Q: The target is ArpT, from Enterococcus: MRSRSIKAPFEDFGEYESANVQEKGSVKVGESYICTPGRPFSGQIRAQVSRIYKNSARVRILSCIEEKDDEIQRTLNDVTVISLKKIHEVC

The starting design is a 94-residue minibinder: MSKEEKEKLMDKGEDLLDKFEKEAKKEIKKNPNITEEDLWNLFLEFAIKNGLGDLVVMIQEAKAAADEEEEENAEYYRLLMKIINAMKIMLKKQ

The predicted pose of the binder on its target:
């Protein structure tokens, strides 16, 4: 049998492993969500997803619901990592 | 961030952990049922209070990548494990 001849075109070929995950469940890179980051934040945040990991996402913080969290956002340079389970509705 | 800047941030992280251990002992006396997760959260709060937000993000990403075994985070993973081990030792001495 000589059936090794099938060549499927690579689909932008798998050099883009987990670092190129663009969507997982309802979470999409580039979309903004209401999130519950947990401590040290006191409240929820609005954040844009920039990278998706297996169980979490790196986000860019757009704003904090609680004003006292604004200093935390500033200290983190607008970046944090949040569990996918704590990323809620699109905003 | 340059290699030199990353190395300095790692050194600051180790220094911060040493300072945190002193503060954490006080918290452990107040709450003998404190958990490893509680100490982790306290450490992140301590790092933020000390203006080390880049360290916090680096450690958070290392923790996220640990599930994926990403080679790029190997050196940050070492710092993460030092922090976790120190917390376990502190809880053991309670």
């Amino acid at each position: 049998m000589r059936s090794r001849s099938i060549k499927a075109p690579f689909e932008d070929f798998g050099e883009y492993e987990s670092a190129n995950v663009q969507e997982k469940g309802s979470v999409k890179v580039g979309e903004s969500y209401i999130c519950t980051p947990g401590r040290p934040f006191s409240g929820q945040i609005r954040a844009q997803v920039s990278r998706i990991y297996k169980n979490s996402a790196r986000v860019r913080i757009l704003s904090c619901i609680e004003e006292k969290d604004d200093e935390i956002q500033r200290t983190l340079n607008d970046v944090t990592v949040i569990s996918l389970k704590k990323i809620h509705e699109v905003c | 961030m340059s290699k030199e800047e990353k190395e300095k941030l790692m050194d600051k992280g180790e220094d911060l952990l040493d300072k945190f251990e002193k503060e954490a002992k006080k918290e452990i006396k107040k709450n003998p049922n404190i958990t490893e997760e509680d100490l982790w959260n306290l450490f992140l709060e301590f790092a933020i209070k000390n203006g080390l937000g880049d360290l916090v993000v680096m450690i958070q990403e290392a923790k996220a990548a640990a599930d994926e075994e990403e080679e790029e985070n190997a050196e940050y993973y070492r710092l993460l494990m030092k922090i976790i081990n120190a917390m376990k030792i502190m809880l053991k001495k309670q």

Where do they meet?

A: Binder helix 2 lies against target Arg39, Pro40, Thr75 and Leu76. Helix 3 runs from target Leu76 across strands carrying Val79, Thr80, Val81 and Arg58 to a loop at Tyr53, Lys54 and Asn55. These structures, and every verdict on binding, are computed rather than measured.

Q: Does the binder variant Ile48Ala + Glu61Arg bind more strongly or more weakly than the start?

A: Far more weakly, by prediction, and it has no reliable pose. In helix 2, Ile48 rests on target Pro40, Thr75 and Leu76; in helix 3, Glu61 hydrogen-bonds to target Tyr53 and forms a salt bridge with target Arg58. Alanine probably gives up packing, while arginine would face a like charge. Either could be responsible. The start remains the working design, which each variant builds on and only an improvement replaces.

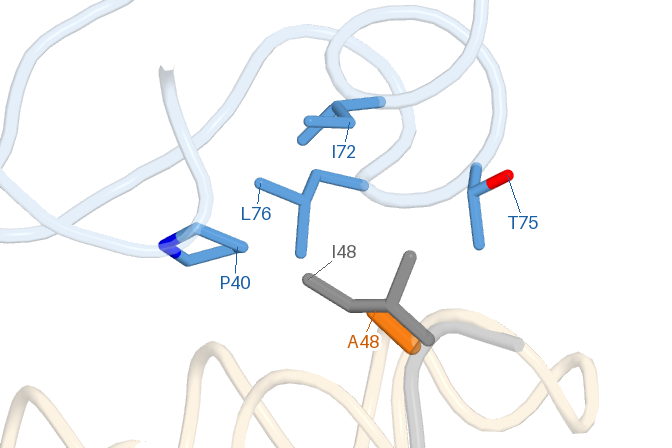
Ile48Ala is laid onto the earlier pose near target Pro40, Ile72, Thr75 and Leu76, with the old side chain gray, the new orange and target residues blue. Dashes in these pictures mark polar contacts in a single prediction; the text follows the consensus of the predictions, so the two can differ.

Q: Is it correct to say that Ala74Gly outperforms the working design?

A: Correct; it is predicted to bind better and is carried forward. Neither residue makes steady target contact from this helix 4 position, so the contacts don't explain the gain.

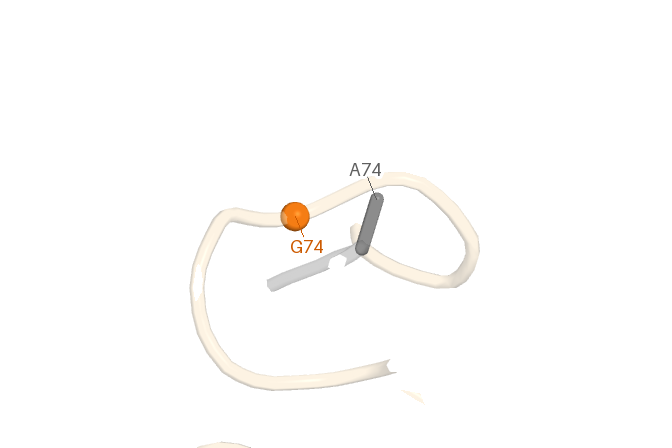
Ala74Gly is shown with no target residue close enough to draw.

Q: Is Val56Trp an improvement or a regression?

A: A large predicted regression. Val56, in helix 3, sits against target Leu76. Tryptophan also reaches target Pro40 and Thr80, but the pose shifts and binder Gln60 loses its hydrogen bond to Thr80. The bulky ring seems to gain contact by pushing the helix out of place.

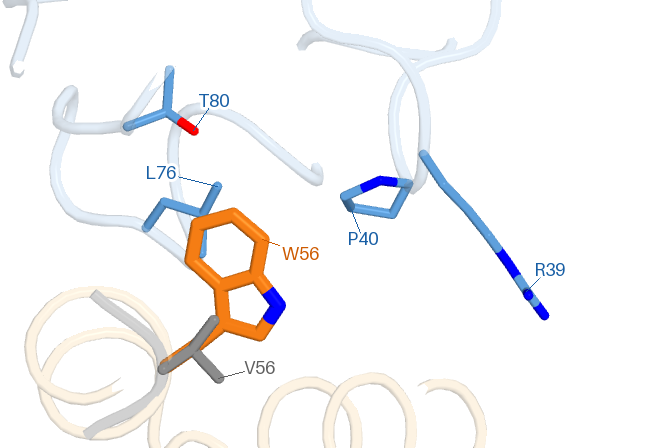
Val56Trp is shown near target Arg39, Pro40, Leu76 and Thr80, with the old binder laid onto the new pose.

Q: Can you tell me whether Ile48Val + Ala65Glu + Glu69Gly + Glu72Lys damages the interface?

A: It is expected to benefit binding, and all four mutations are kept. Val48 stays on target Pro40 and Thr75 while trading Leu76 for Ile72. In helix 3, Ala65 only grazes target Tyr53, whereas Glu65 forms a salt bridge with target Arg51. Binder positions 69, in a loop, and 72, in helix 4, make no steady contact, and binder Glu61 loses its hydrogen bond to target Tyr53. The new charge pair or the repacking may help, but neither is isolated.

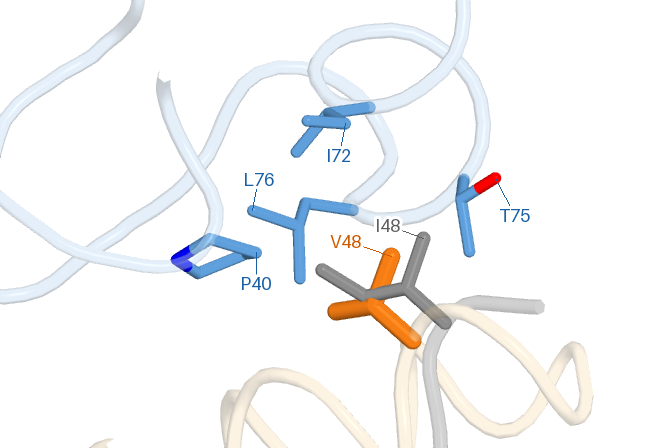
Ile48Val is shown beside target Pro40, Ile72, Thr75 and Leu76.

Q: Which word fits binding with Asp54Leu: stronger or weaker?

A: Weaker, in the model. Asp54, in helix 3, hydrogen-bonds to target Asn77. A leucine side chain cannot do that and only brushes target Thr75, so it apparently surrenders a polar contact for very little packing.

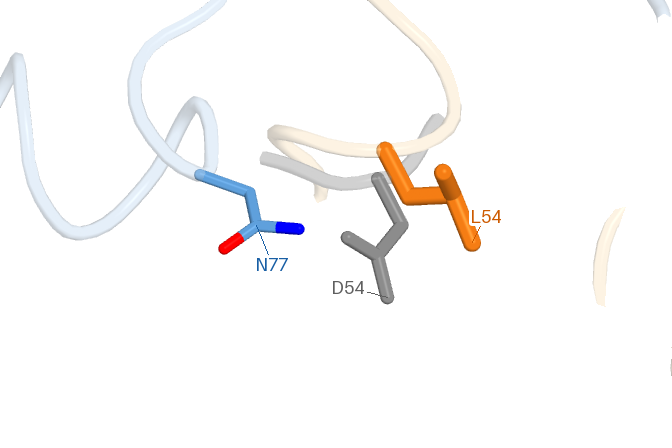
Asp54Leu is shown beside target Asn77.

Q: Is it fair to say that Glu45Ala outperforms the working design?

A: No; predicted performance is on par, and Glu45 stays. This helix 2 glutamate forms a salt bridge with target Arg39 and leans on Pro40, while alanine keeps just a faint touch of that proline. Perhaps the bridge gains little overall because both charges are also well satisfied by water.

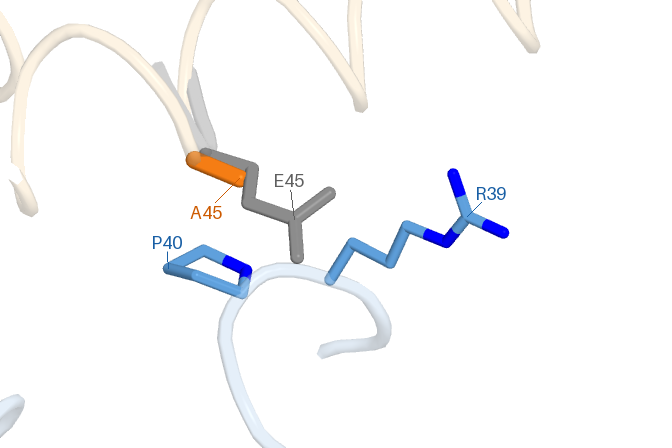
Glu45Ala is shown beside target Arg39 and Pro40.

Q: In terms of binding, is Glu71Trp an improvement or a regression?

A: A regression, as computed. Neither side chain at this helix 4 position engages the target steadily, so the contacts leave the loss unexplained.

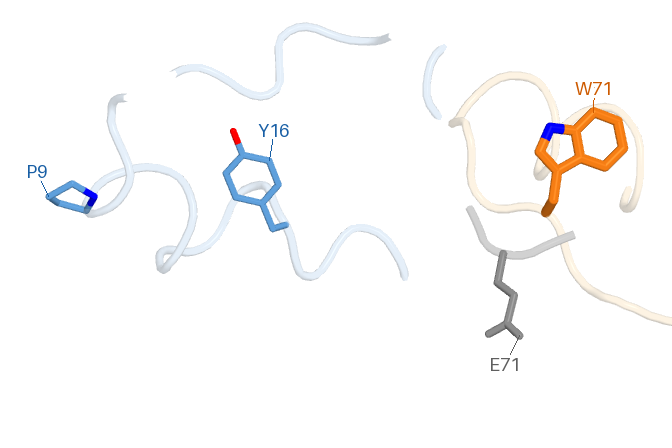
Glu71Trp is shown with target Pro9 and Tyr16.

Q: Does Leu42Arg + Asp54Leu + Val57Leu + Gln60His damage the interface?

A: Yes, predicted binding suffers badly, and no dependable pose emerges. In the working design, Leu42 of helix 2 lies against target Arg39, which a second arginine might repel. In helix 3, Val57 contacts target Leu76 and Val79, while Gln60 hydrogen-bonds to target Thr80 and the Val81 backbone, an arrangement histidine may not reproduce. Asp54Leu is already unfavorable alone; the others' shares are unknown.

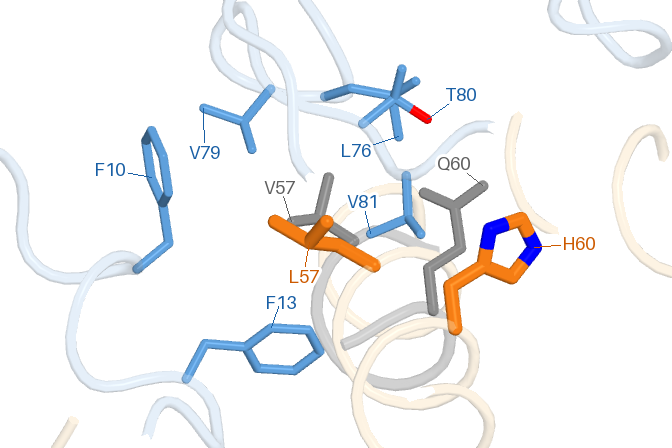
Val57Leu + Gln60His is shown with target Phe10, Phe13, Leu76, Val79, Thr80 and Val81.

Q: Stronger or weaker with Leu42Gln + Val48Tyr?

A: Much weaker, by prediction. Gln42 hardly reaches target Arg39, where leucine packs. Tyr48 meets the same target residues as valine, Pro40, Ile72 and Thr75, so its extra bulk finds no new partner. Crowding there, lost packing at binder position 42, or both could account for the drop.

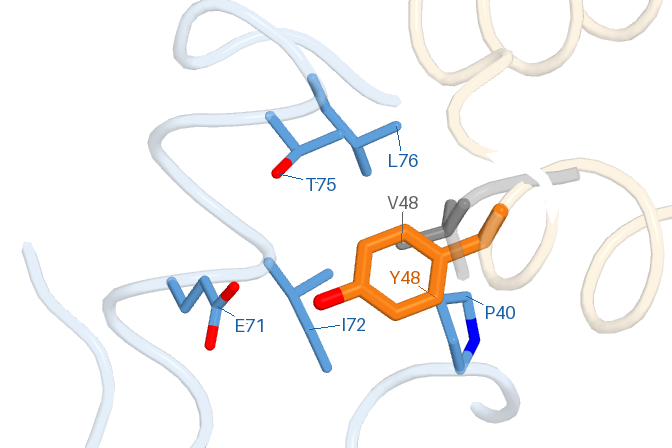
Val48Tyr is shown among target Pro40, Glu71, Ile72, Thr75 and Leu76.

Q: Would I be correct that Val48Lys + Glu68Asp outperforms the working design?

A: Incorrect; it is predicted to underperform severely and cannot be placed with confidence. Lysine would bring a charge into the largely nonpolar patch that valine occupies. Glu68, in helix 3, lies along target Tyr53 and Lys54 and hydrogen-bonds to the Lys54 backbone, which the shorter aspartate may fail to reach.

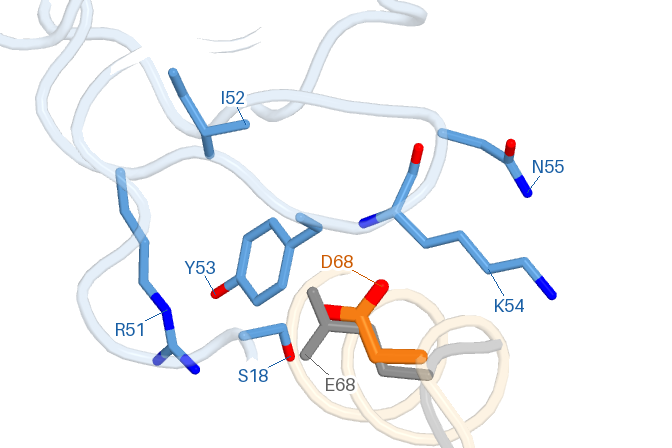
Glu68Asp is laid onto the earlier pose near target Ser18, Tyr53, Lys54 and Asn55.

Q: Is Ala64Tyr a step forward or back?

A: A long step back in modelled binding, with no trustworthy pose. Ala64, in helix 3, sits directly against target Tyr53. Its methyl group probably allows a close approach that leaves no room for an aromatic ring.

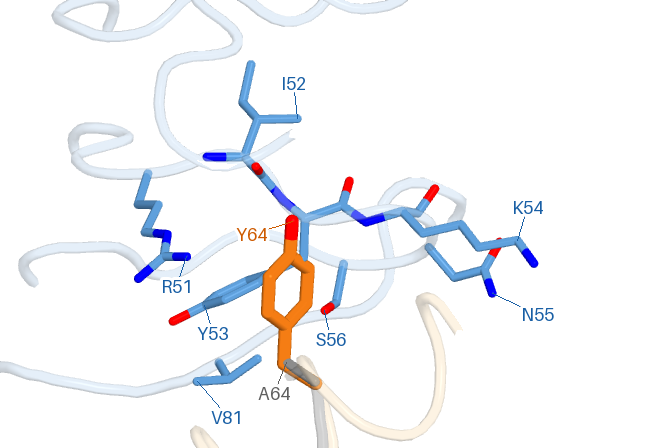
Ala64Tyr is laid onto the earlier pose near target Arg51, Tyr53, Lys54, Ser56 and Val81.

Q: Can you tell me whether Asn50Gln + Asp67Glu harms the interface?

A: Binding is expected to benefit, and both mutations join the working design. Position 50, in helix 2, has no steady target contact either way. In helix 3, Asp67 skims target Lys54, and the longer glutamate skims Asn55 too. Such light contacts don't clearly explain the gain.

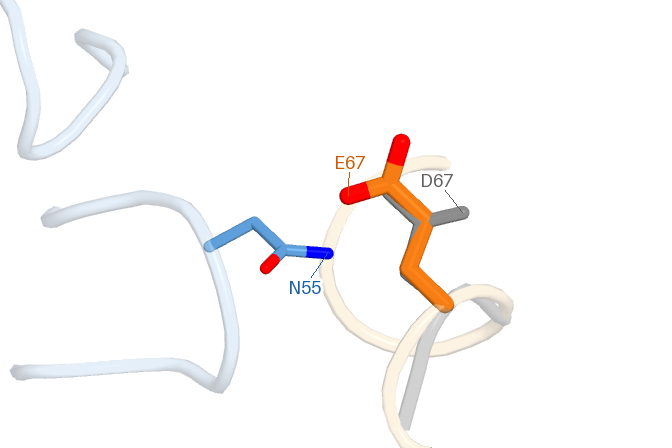
Asp67Glu is shown beside target Asn55.

Q: Pick the word for Val57Glu + Glu65Ser + Glu67Asp + Gly69Asp: stronger or weaker?

A: Weaker, by a wide predicted margin. Position 57 exchanges packing against target Val79 for a salt bridge with target Arg58, and binder Gln60 loses its hydrogen bond to the target Val81 backbone. Ser65 drops what is by now only a light touch on target Arg51, while contacts at binder positions 67 and 69 are unchanged. The new bridge may be poor compensation for the lost packing and hydrogen bond, though four mutations act together.

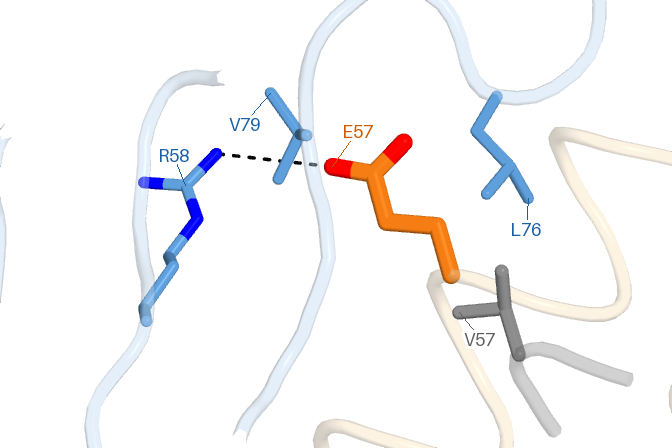
Val57Glu is shown with target Arg58, Leu76 and Val79.

Q: Is it correct that Glu4Lys + Glu45Ala + Val48Ile + Glu65Ala outperforms the working design?

A: Incorrect; it underperforms in the prediction. Ile48 adds contact with target Leu76, and binder Glu61 regains its hydrogen bond to target Tyr53. However, Ala45 loses the bridge to target Arg39, and Ala65 no longer brushes target Arg51. Position 4, in helix 1, has no steady contact. Removing three glutamates may suit this basic site poorly, even though Glu45 alone is dispensable.

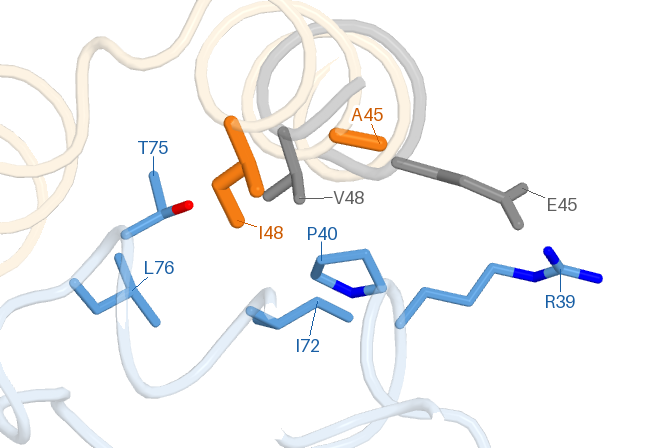
Val48Ile + Glu45Ala is shown with target Arg39, Pro40, Ile72, Thr75 and Leu76.

Q: Is Val57Pro + Gln60Ala + Ala64Pro + Glu68Asp an improvement or a regression?

A: A steep computed regression, without a convincing pose. All four original residues face the target, at Val79, Thr80 and Val81, and at Tyr53 and Lys54. Alanine cannot make Gln60's hydrogen bonds, and two prolines probably distort helix 3, since proline lacks the backbone amide hydrogen that helices rely on.

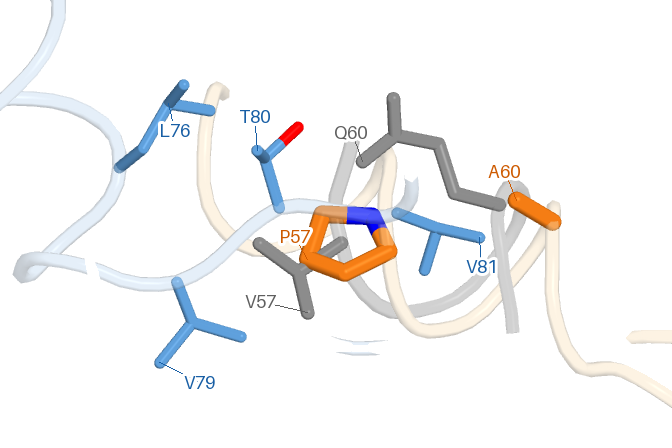
Gln60Ala + Val57Pro is laid onto the earlier pose near target Leu76, Val79, Thr80 and Val81.

Q: Would Asp54Ser + Gln60Glu damage the interface?

A: Yes, binding is expected to suffer greatly, and the pose becomes uncertain. Glutamate has nearly glutamine's shape but cannot donate hydrogen bonds, which may matter at target Thr80 and Val81. Serine may also lose Asp54's bond to target Asn77, so the blame cannot be assigned to one mutation.

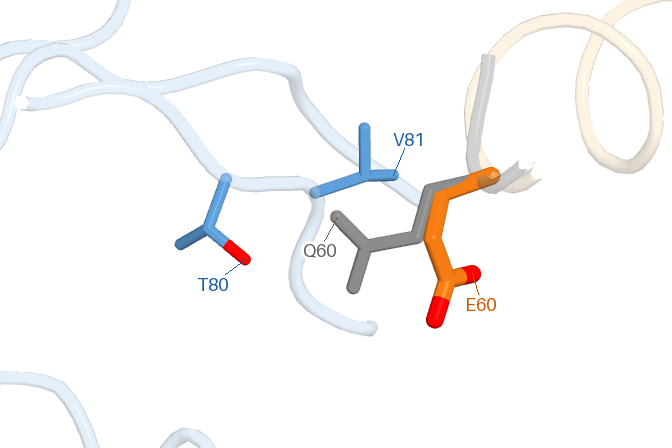
Gln60Glu is laid onto the earlier pose beside target Thr80 and Val81.

Q: Is binding stronger or weaker with Trp40Phe + Ile59Leu?

A: Stronger, by prediction, and both are kept. Neither position 40 in helix 2 nor 59 in helix 3 contacts the target steadily, before or after. Elsewhere, binder Glu68 gains a hydrogen bond to target Ser18, while binder Asn41, Val48 and Asp54 let go of target Arg39, Thr75 and Asn77, respectively. Repacking within the binder might adjust how its helices sit, but the contacts don't settle the cause.

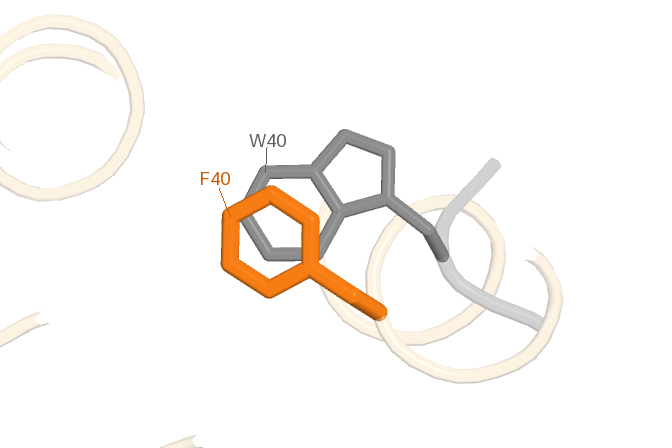
Trp40Phe is shown with no target residue near enough to draw.

Q: Which design is best overall?

A: That latest one, with a confidently modelled interface and far better predicted binding than the start. It carries Trp40Phe + Ile48Val + Asn50Gln + Ile59Leu + Ala65Glu + Asp67Glu + Glu69Gly + Glu72Lys + Ala74Gly.

Its sequence is: MSKEEKEKLMDKGEDLLDKFEKEAKKEIKKNPNITEEDLFNLFLEFAVKQGLGDLVVMLQEAKAEAEEGEEKNGEYYRLLMKIINAMKIMLKKQ

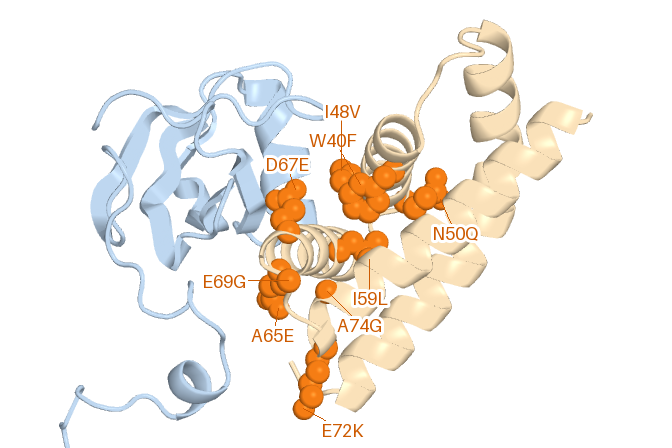
The whole final complex shows the target in pale blue and the binder in pale orange, with side chains that differ from the start as orange spheres.

Q: What does this target want from a binder?

A: The predictions favor compact nonpolar side chains: Val48 on target Pro40 and Ile72, Val56 on target Leu76, Val57 on target Val79, and Ala64 on target Tyr53. Amid these, Gln60 offers a neutral amide to target Thr80 and the Val81 backbone. Every variant replacing it fares far worse, although none changes it alone.

Glutamates are favored around that center. Glu61 pairs with target Arg58, and Glu68 reaches target Ser18 and the Lys54 backbone. Glu65 and Glu70 finish resting on target Tyr53 and Tyr16, respectively, while Glu45's bridge to target Arg39 appears optional by itself.

The predictions disfavor large aromatics at binder positions 56 and 64, leucine at 54 and tryptophan at 71. Less certainly, since the evidence comes from combined mutations, they disfavor charge at 48 or 57, tyrosine or alanine at 48, arginine facing target arginines, aspartate at 68 and proline within helix 3.